Edits to a nanobody against PTS fructose transporter subunit IIB

The nanobody covered a mostly helical surface on PTS fructose transporter subunit IIB from Amylolactobacillus, where a hydrophobic patch lay beside a more polar helix and its adjoining loop. All structures and binding outcomes here were computed, and none came from an assay.

Target sequence: MSKEIKFAAACGAGENASHQIKDAVETAMAKRGFAVTVDAFKTSEITPDLLSNYAGYLTVANTKLNFAPKVPVVDAGAVLYGFDAMTEPVIDQIEKLYKATK

Starting nanobody: QVQLVESGGGLVQAGGSLRLSCAASGRTSSIQLYGWFRQAPGKEREIVGAIIVANDITYYADSVRGRVTISRDYAQNTVYLQMNSLKPEDTAVYYCAAITLTLTADDGYFPKIIYWGQGTQVTVSS

A model of the two together, with the target as the first chain:
Amino acid sequence: MSKEIKFAAACGAGENASHQIKDAVETAMAKRGFAVTVDAFKTSEITPDLLSNYAGYLTVANTKLNFAPKVPVVDAGAVLYGFDAMTEPVIDQIEKLYKATK
Amino acid sequence: QVQLVESGGGLVQAGGSLRLSCAASGRTSSIQLYGWFRQAPGKEREIVGAIIVANDITYYADSVRGRVTISRDYAQNTVYLQMNSLKPEDTAVYYCAAITLTLTADDGYFPKIIYWGQGTQVTVSS
């Protein structure tokens, strides 16, 4: 019940895109008045036990896991382009998950 | 190394329709997104909409949502912006853009490169 509301991000073998997603999501959610934490990982670090600590999993299309996640999955790749029209739909999904987890 | 040429602009009455075209040439295989942008006099350039090359998913600015459609002709390597129910506030120079995100060895997207066309004028009279 007292879990911090946070999201996991992973975008492939490295961490560069997941850190960009972290920064974009944390900034955009803060503009909406919500303090969220996004933790950036390599896809190889994502396990069912890890995800059980998160309200959702933020990834890019075609990033494959060897298991079916039990938390919501958001395709967040559009935030990497840096345009409001592409970012806002992703942030809407994340806000919905944030509010549903509270 | 990517050239974009817009066409189809012109004068149109409010409520009318117009179709813009953007012909892409050069090293287009690395392009991941095509976008349409506009700049009205005295205003900053703003996105109108975009299409993701891999899956044709589209995005639109709120100001044009429901009135515009982006589509592609793969054989001619051309991107279209269909605009309907045009308003005087749609008056602007419209630009086609092509965007690459270079994947690094660890699946990062660096650097972002944006190629711009020279623009085409759209004028909507009341």
């Amino acid at each position: 019940m007292s879990k911090e509301i946070k999201f996991a991000a992973a975008c492939g073998a490295g961490e560069n895109a997941s850190h960009q997603i972290k920064d974009a999501v944390e900034t955009a959610m803060a503009k909406r008045g919500f303090a969220v934490t996004v933790d950036a990982f390599k896809t190889s670090e994502i396990t069912p036990d890890l995800l059980s600590n998160y309200a959702g999993y933020l990834t890019v299309a075609n990033t494959k896991l060897n298991f079916a996640p039990k938390v919501p999955v958001v395709d967040a790749g559009a935030v990497l382009y840096g345009f409001d029209a592409m970012t806002e739909p992703v942030i809407d999904q994340i806000e919905k998950l944030y509010k549903a987890t509270k | 190394q990517v050239q974009l040429v817009e066409s189809g602009g012109g004068l149109v009455q409010a409520g009318g329709s117009l179709r813009l075209s953007c012909a892409a040439s050069g090293r287009t295989s690395s392009i991941q997104l095509y976008g349409w942008f506009r700049q009205a006099p005295g205003k900053e350039r703003e996105i109108v909409g975009a299409i993701i090359v891999a899956n044709d998913i589209t995005y639109y600015a709120d100001s044009v949502r429901g009135r515009v459609t982006i589509s592609r002709d793969y054989a001619q390597n051309t991107v279209y912006l269909q605009m309907n129910s045009l308003k005087p506030e749609d008056t602007a120079v419209y630009y086609c853009a092509a965007i690459t995100l270079t994947l690094t060895a660890d699946d990062g997207y660096f650097p972002k490169i944006i190629y711009w066309g020279q623009g085409t004028q759209v004028t909507v009279s009341s």

Residues were numbered sequentially along each chain, not by an antibody scheme. At the start, the hydrophobic patch (target Ala78, Leu80, Tyr81, Phe83, Ala85 and Met86) met all three binder CDR loops and framework residues Phe37 and Ile47. CDR3 also reached the neighbouring stretch around target Ala13, Asn16 and Gln20. Every edit was made in the binder, and each mutant was compared with its parent, the best design up to that point.

Mutant 1. A54E changed a CDR2 alanine with no steady target contact, and Y109R a CDR3 tyrosine that lay against target Leu80. Predicted affinity rose, and this mutant became the parent. Glu54 reached target Asn62, Arg109 grazed target Gln20, and binder Leu101 took up contact with Leu80. The long polar side chains may have suited these polar neighbours, though neither edit was tested alone.

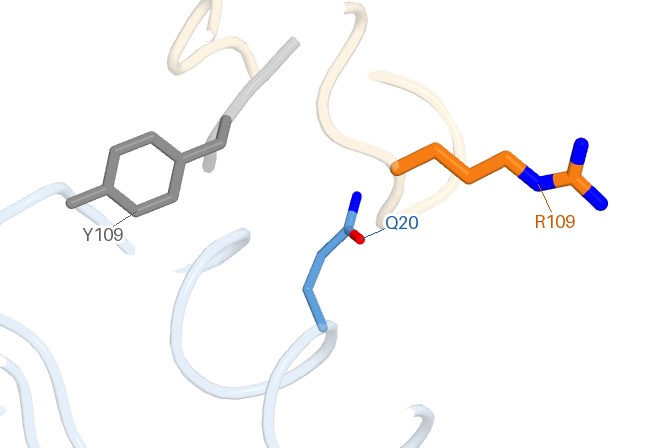
Y109R near target Gln20, with the old side chain gray, the new one orange and target residues blue. In every panel, a dashed line is a polar contact in that particular model; the description keeps to bonds found in a majority of the models.

Mutant 2. Q32D, I52L and P111V came together. Gln32 had brushed target Tyr81, Ile52 had brushed target Met86, and Pro111 had no lasting contact. The set was predicted to be beneficial and was carried forward. Leu52 settled against Tyr81, while Asp32 stayed marginal and Val111 found no partner. Elsewhere, binder Asp107 gained a backbone hydrogen bond to target Asn16, and Arg109 closed onto target Gln20. Leucine's different branching possibly fitted the tyrosine ring better.

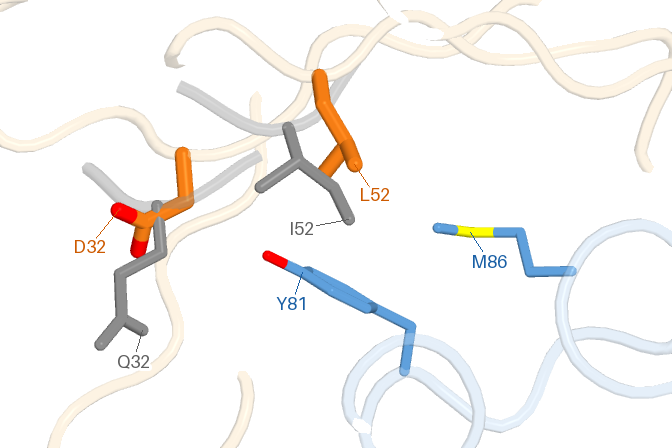
I52L and Q32D with target Tyr81 and Met86.

Mutant 3. Y59T and F110L replaced two aromatic residues. Tyr59 in CDR2 had covered target Ala78, Ala85 and Met86. Phe110 in CDR3 had sat among target Ala13, Ala17 and Leu80, its backbone hydrogen-bonded to Gln20. Predicted affinity fell sharply, and the parent was kept. No reliable bound arrangement emerged; the smaller side chains probably left nonpolar surface unfilled.

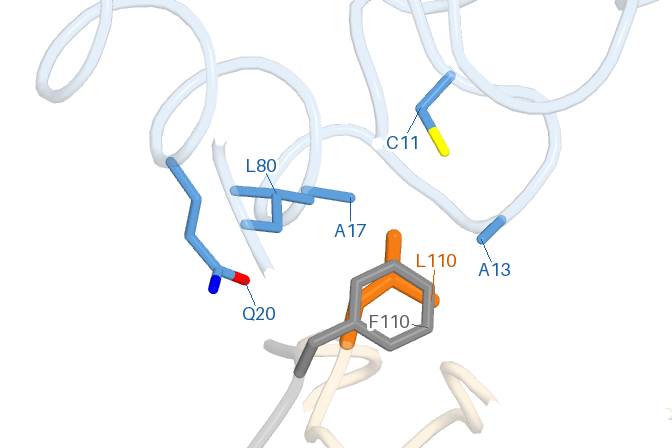
F110L among target Ala13, Ala17, Gln20 and Leu80.

Mutant 4. Y59H and F110D altered the same rings, which had rested on target Met86 and Leu80, respectively. The pair was predicted to be strongly deleterious. The complex could not be modelled with confidence, but burying aspartate's charge among alanines and a leucine would likely be costly.

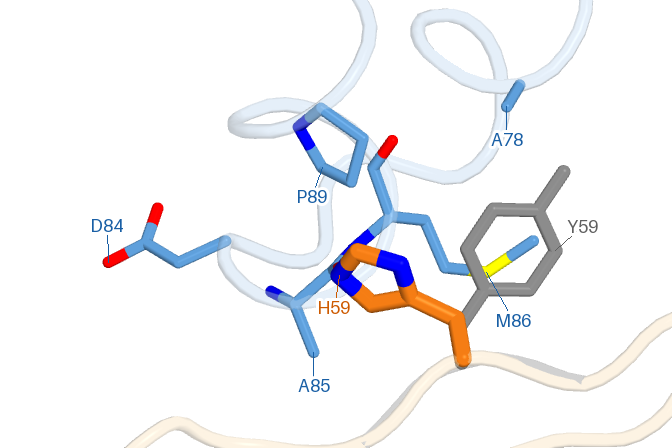
Y59H beside target Ala78, Ala85, Met86 and Pro89.

Mutant 5. L33I changed the CDR1 leucine touching target Tyr81 and Met86, and G108R changed a glycine that shared a main-chain hydrogen bond with target Ala17. A large decrease in predicted affinity followed. The binder's placement was uncertain. Arginine may have crowded the close backbone approach, or isoleucine's branching may have fitted poorly.

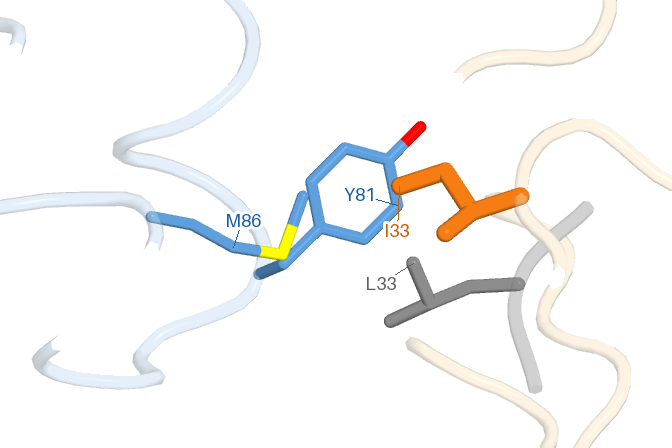
L33I with target Tyr81 and Met86.

Mutant 6. L33F was paired with R109M. Leu33 had contacted target Tyr81 and Met86, and Arg109 target Asn16 and Gln20. Predicted affinity fell far below the parent's. Both new residues kept those partners and Phe33 added target Phe83, but binder Leu52 lost Tyr81 and binder Ile99 lost Phe83. The larger ring perhaps displaced its own neighbours.

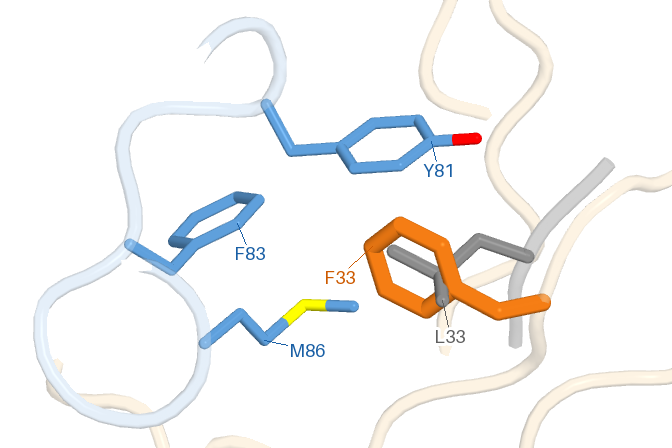
L33F with target Tyr81, Phe83 and Met86.

Mutant 7. I31V shortened a residue without steady contacts, while F110Y added a hydroxyl to the ring lying among target Ala13, Ala17 and Leu80. Together they were predicted to be highly deleterious. Tyr110 kept Ala17, Leu80 and the backbone bond to target Gln20, but both it and binder Leu103 lost Ala13. This suggested little room for a polar ring tip, although an effect of Val31 was not excluded.

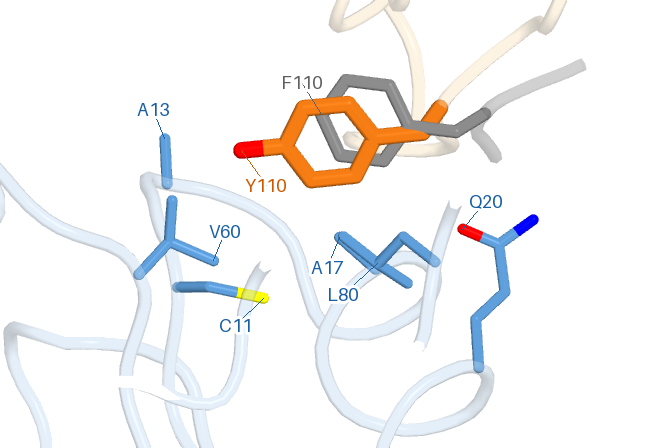
F110Y among target Cys11, Ala13, Ala17, Val60 and Leu80.

Mutant 8. Y59H replaced the tyrosine over target Ala78, Ala85 and Met86, and L101I the CDR3 leucine against target Leu80 and Tyr81. Predicted affinity decreased greatly. With no dependable structure, the cause stayed open: histidine offered less nonpolar surface, and isoleucine moved a branch closer to the backbone.

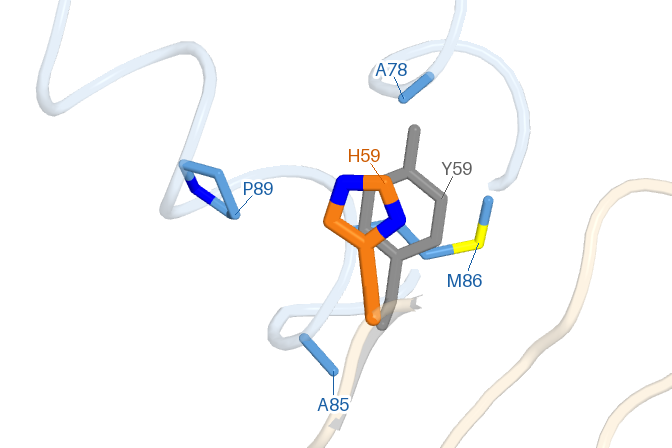
Y59H near target Ala78, Ala85, Met86 and Pro89.

Mutant 9. L33K and A50Y edited the leucine on target Tyr81 and Met86 and a CDR2 alanine that just reached Met86. The result was a steep fall in predicted affinity. No convincing complex was obtained. A charge on the hydrophobic patch, or a bulky ring in an alanine's space, could have been responsible.

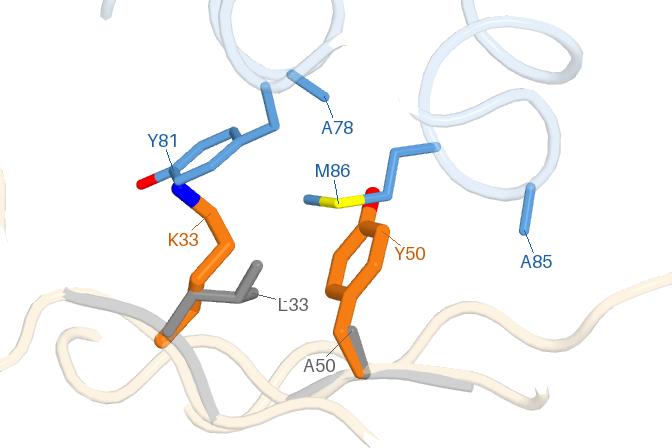
L33K and A50Y with target Ala78, Tyr81, Ala85 and Met86.

Mutant 10. L101D replaced the leucine on target Leu80 and Tyr81, and R109Y restored tyrosine where arginine had met target Asn16 and Gln20. The mutant was predicted to be deleterious. The binder shifted: Asp101 only skimmed Tyr81, Tyr109 retained just Asn16, and Phe110 traded target Ala17 for Tyr81. Aspartate was probably a poor partner for the hydrophobic side chains that leucine had covered.

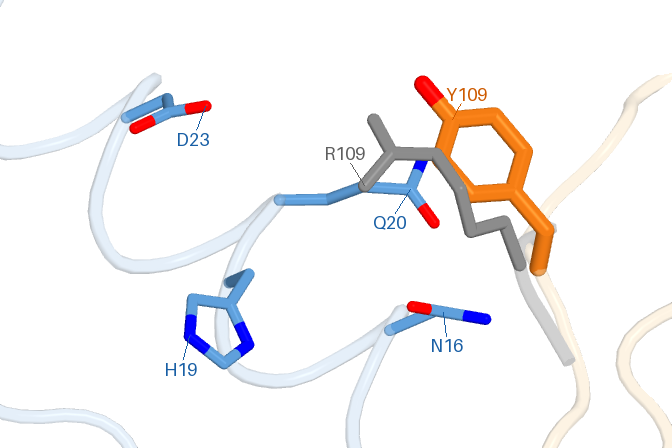
R109Y beside target Asn16, His19, Gln20 and Asp23.

Mutant 11. D32W enlarged a residue at the fringe of target Tyr81, and L101M exchanged the leucine contacting target Leu80 and Tyr81. Predicted affinity fell by a wide margin. The modelled arrangement was too uncertain for contacts to explain why.

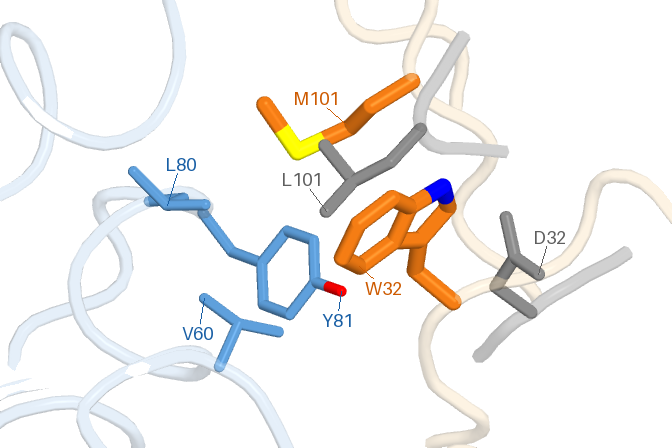
L101M and D32W with target Val60, Leu80 and Tyr81.

Mutant 12. Y59H was combined with F110M, changing the rings on target Ala78, Ala85 and Met86 and on target Ala13, Ala17 and Leu80. These edits were predicted to be severely deleterious. No trustworthy binding geometry resulted. Flexible methionine may not have replaced a flat ring, but histidine, present in mutants 4 and 8 too, could also have explained the loss.

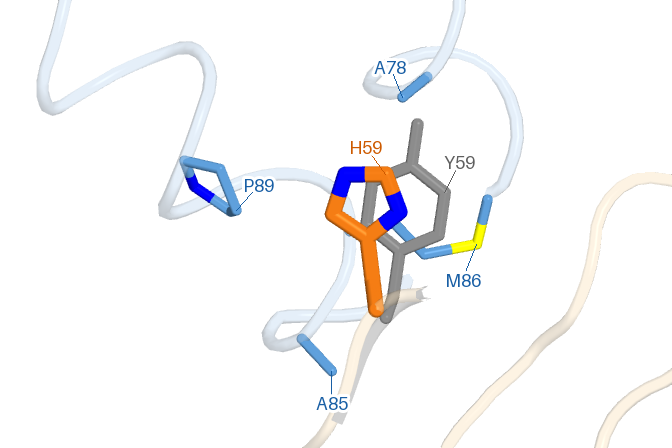
Y59H with target Ala78, Ala85, Met86 and Pro89.

Mutant 13. L33F accompanied K112R. Leu33 had touched target Tyr81 and Met86, while Lys112 had lain along target Tyr81 and Phe83 and hydrogen-bonded to the Tyr81 backbone. Predicted affinity decreased. Arg112 preserved lysine's contacts and Phe33 again added Phe83, but binder Leu52 and Ile99 lost the same contacts as in mutant 6. The repetition supported the idea of crowding by phenylalanine.

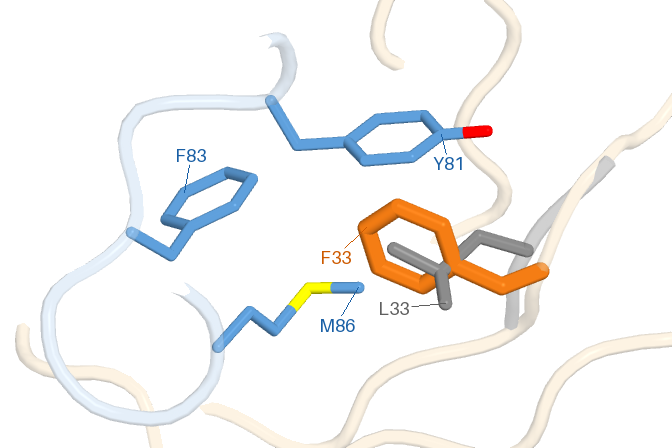
L33F beside target Tyr81, Phe83 and Met86.

Mutant 14. T104D and D107T moved a negative charge along CDR3. Thr104 had no steady contact, and Asp107 had bonded to target Asn16 through its backbone. Predicted affinity increased, making this the new parent. Contacts at both edited positions were unchanged, but binder Arg109 gained target His19 and a salt bridge with target Asp23, and binder Tyr59 reached target Pro89. The benefit seemed indirect, perhaps because relocating the charge freed the arginine to face the target.

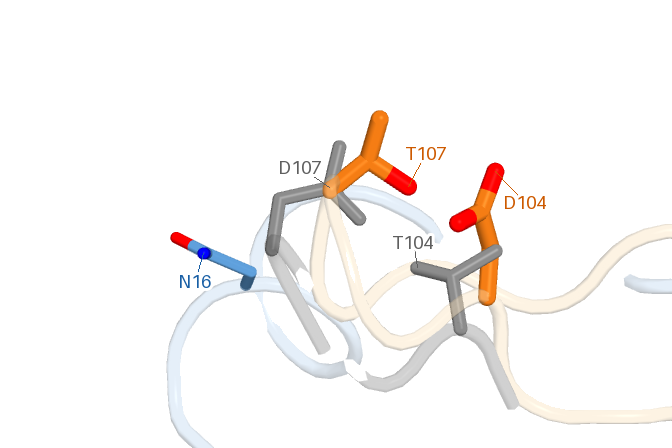
D107T and T104D with target Asn16.

Mutant 15. L101G removed the side chain lying on target Leu80 and Tyr81, and F110E replaced the ring among target Ala13, Ala17 and Leu80. Predicted affinity fell steeply, so the parent stayed. The binder could not be placed reliably, plausibly because CDR3 had lost hydrophobic bulk and gained a charge at a nonpolar site.

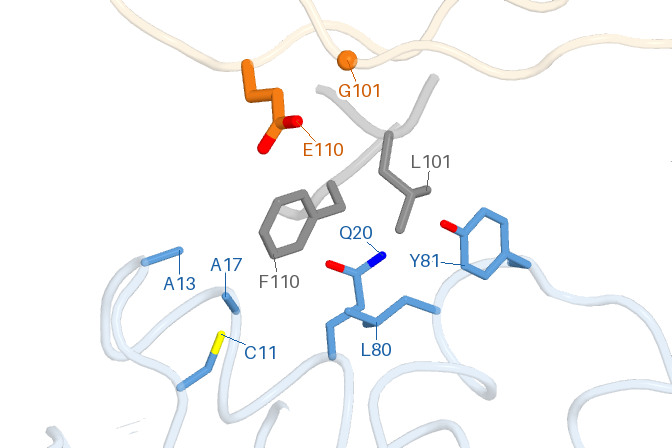
F110E and L101G with target Ala13, Ala17, Leu80 and Tyr81.

Mutant 16. L33M, Y59I and R109I were made together. Leu33 had touched target Tyr81 and Met86; Tyr59, target Ala78, Met86 and Pro89; and Arg109, target Asn16, His19, Gln20 and Asp23. The combination was predicted to be strongly deleterious. Met33 kept its partners, but Ile59 reached only target Ala85 and Met86, Ile109 lost His19 and the salt bridge, and binder Leu52 left Tyr81. Hydrophobicity alone apparently could not replace shape and charge pairing.

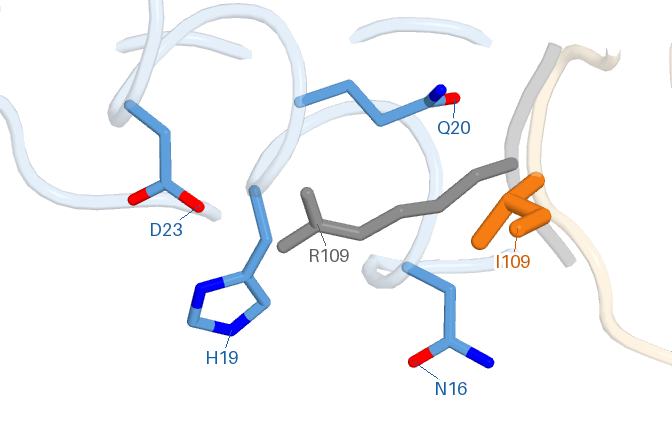
R109I with target Asn16, His19, Gln20 and Asp23.

Mutant 17. L33V shortened the leucine on target Tyr81 and Met86, and Y59R replaced the tyrosine on target Ala78, Met86 and Pro89. Predicted affinity fell. Arg59 formed a salt bridge with target Asp75 and added Gly77 and Tyr81, but lost Pro89. Val33 exchanged Met86 for target Phe83, and binder Arg109 lost target His19. The new charge pair seemingly did not repay the altered packing.

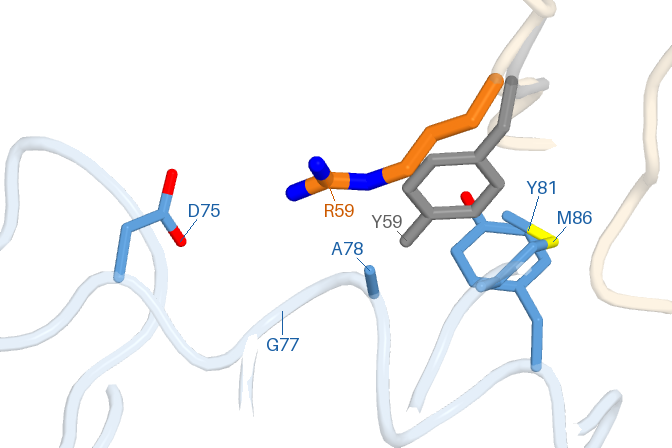
Y59R with target Asp75, Gly77, Ala78, Tyr81 and Met86.

The best design overall was mutant 14, with predicted affinity far above that of the start. It carried Q32D, I52L, A54E, T104D, D107T, Y109R and P111V.

Final nanobody: QVQLVESGGGLVQAGGSLRLSCAASGRTSSIDLYGWFRQAPGKEREIVGAILVENDITYYADSVRGRVTISRDYAQNTVYLQMNSLKPEDTAVYYCAAITLTLDADTGRFVKIIYWGQGTQVTVSS

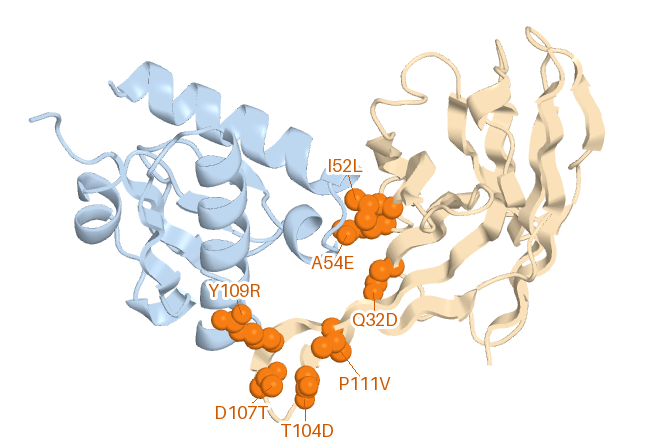
The whole final complex, with the target pale blue, the binder pale orange and side chains that differ from the start as orange spheres.

On the target's hydrophobic patch, the predictions favored closely fitted binder side chains: leucines at 33, 52 and 101 around target Tyr81, and tyrosine at 59 over target Ala78, Met86 and Pro89. Binder Phe37, Ile47 and Ile99, never edited, covered target Phe83, while Lys112 bonded to the Tyr81 backbone. Along the neighbouring helix, they favored phenylalanine at binder position 110 among target Ala13, Ala17 and Leu80, with backbone hydrogen bonds from binder Thr107, Gly108 and Phe110. Charge appeared best placed at the polar margins, where binder Arg109 paired with target Asp23 and binder Glu54 hydrogen-bonded to target Asn62.

The predictions disfavored mutants that added charge to the hydrophobic contacts, enlarged position 33 or removed the arginine at 109. Every mutant that altered binder Leu33, Tyr59, Leu101 or Phe110 lost predicted affinity, even with conservative replacements. Because edits always came in groups, these preferences were inferred from recurring patterns rather than established one residue at a time.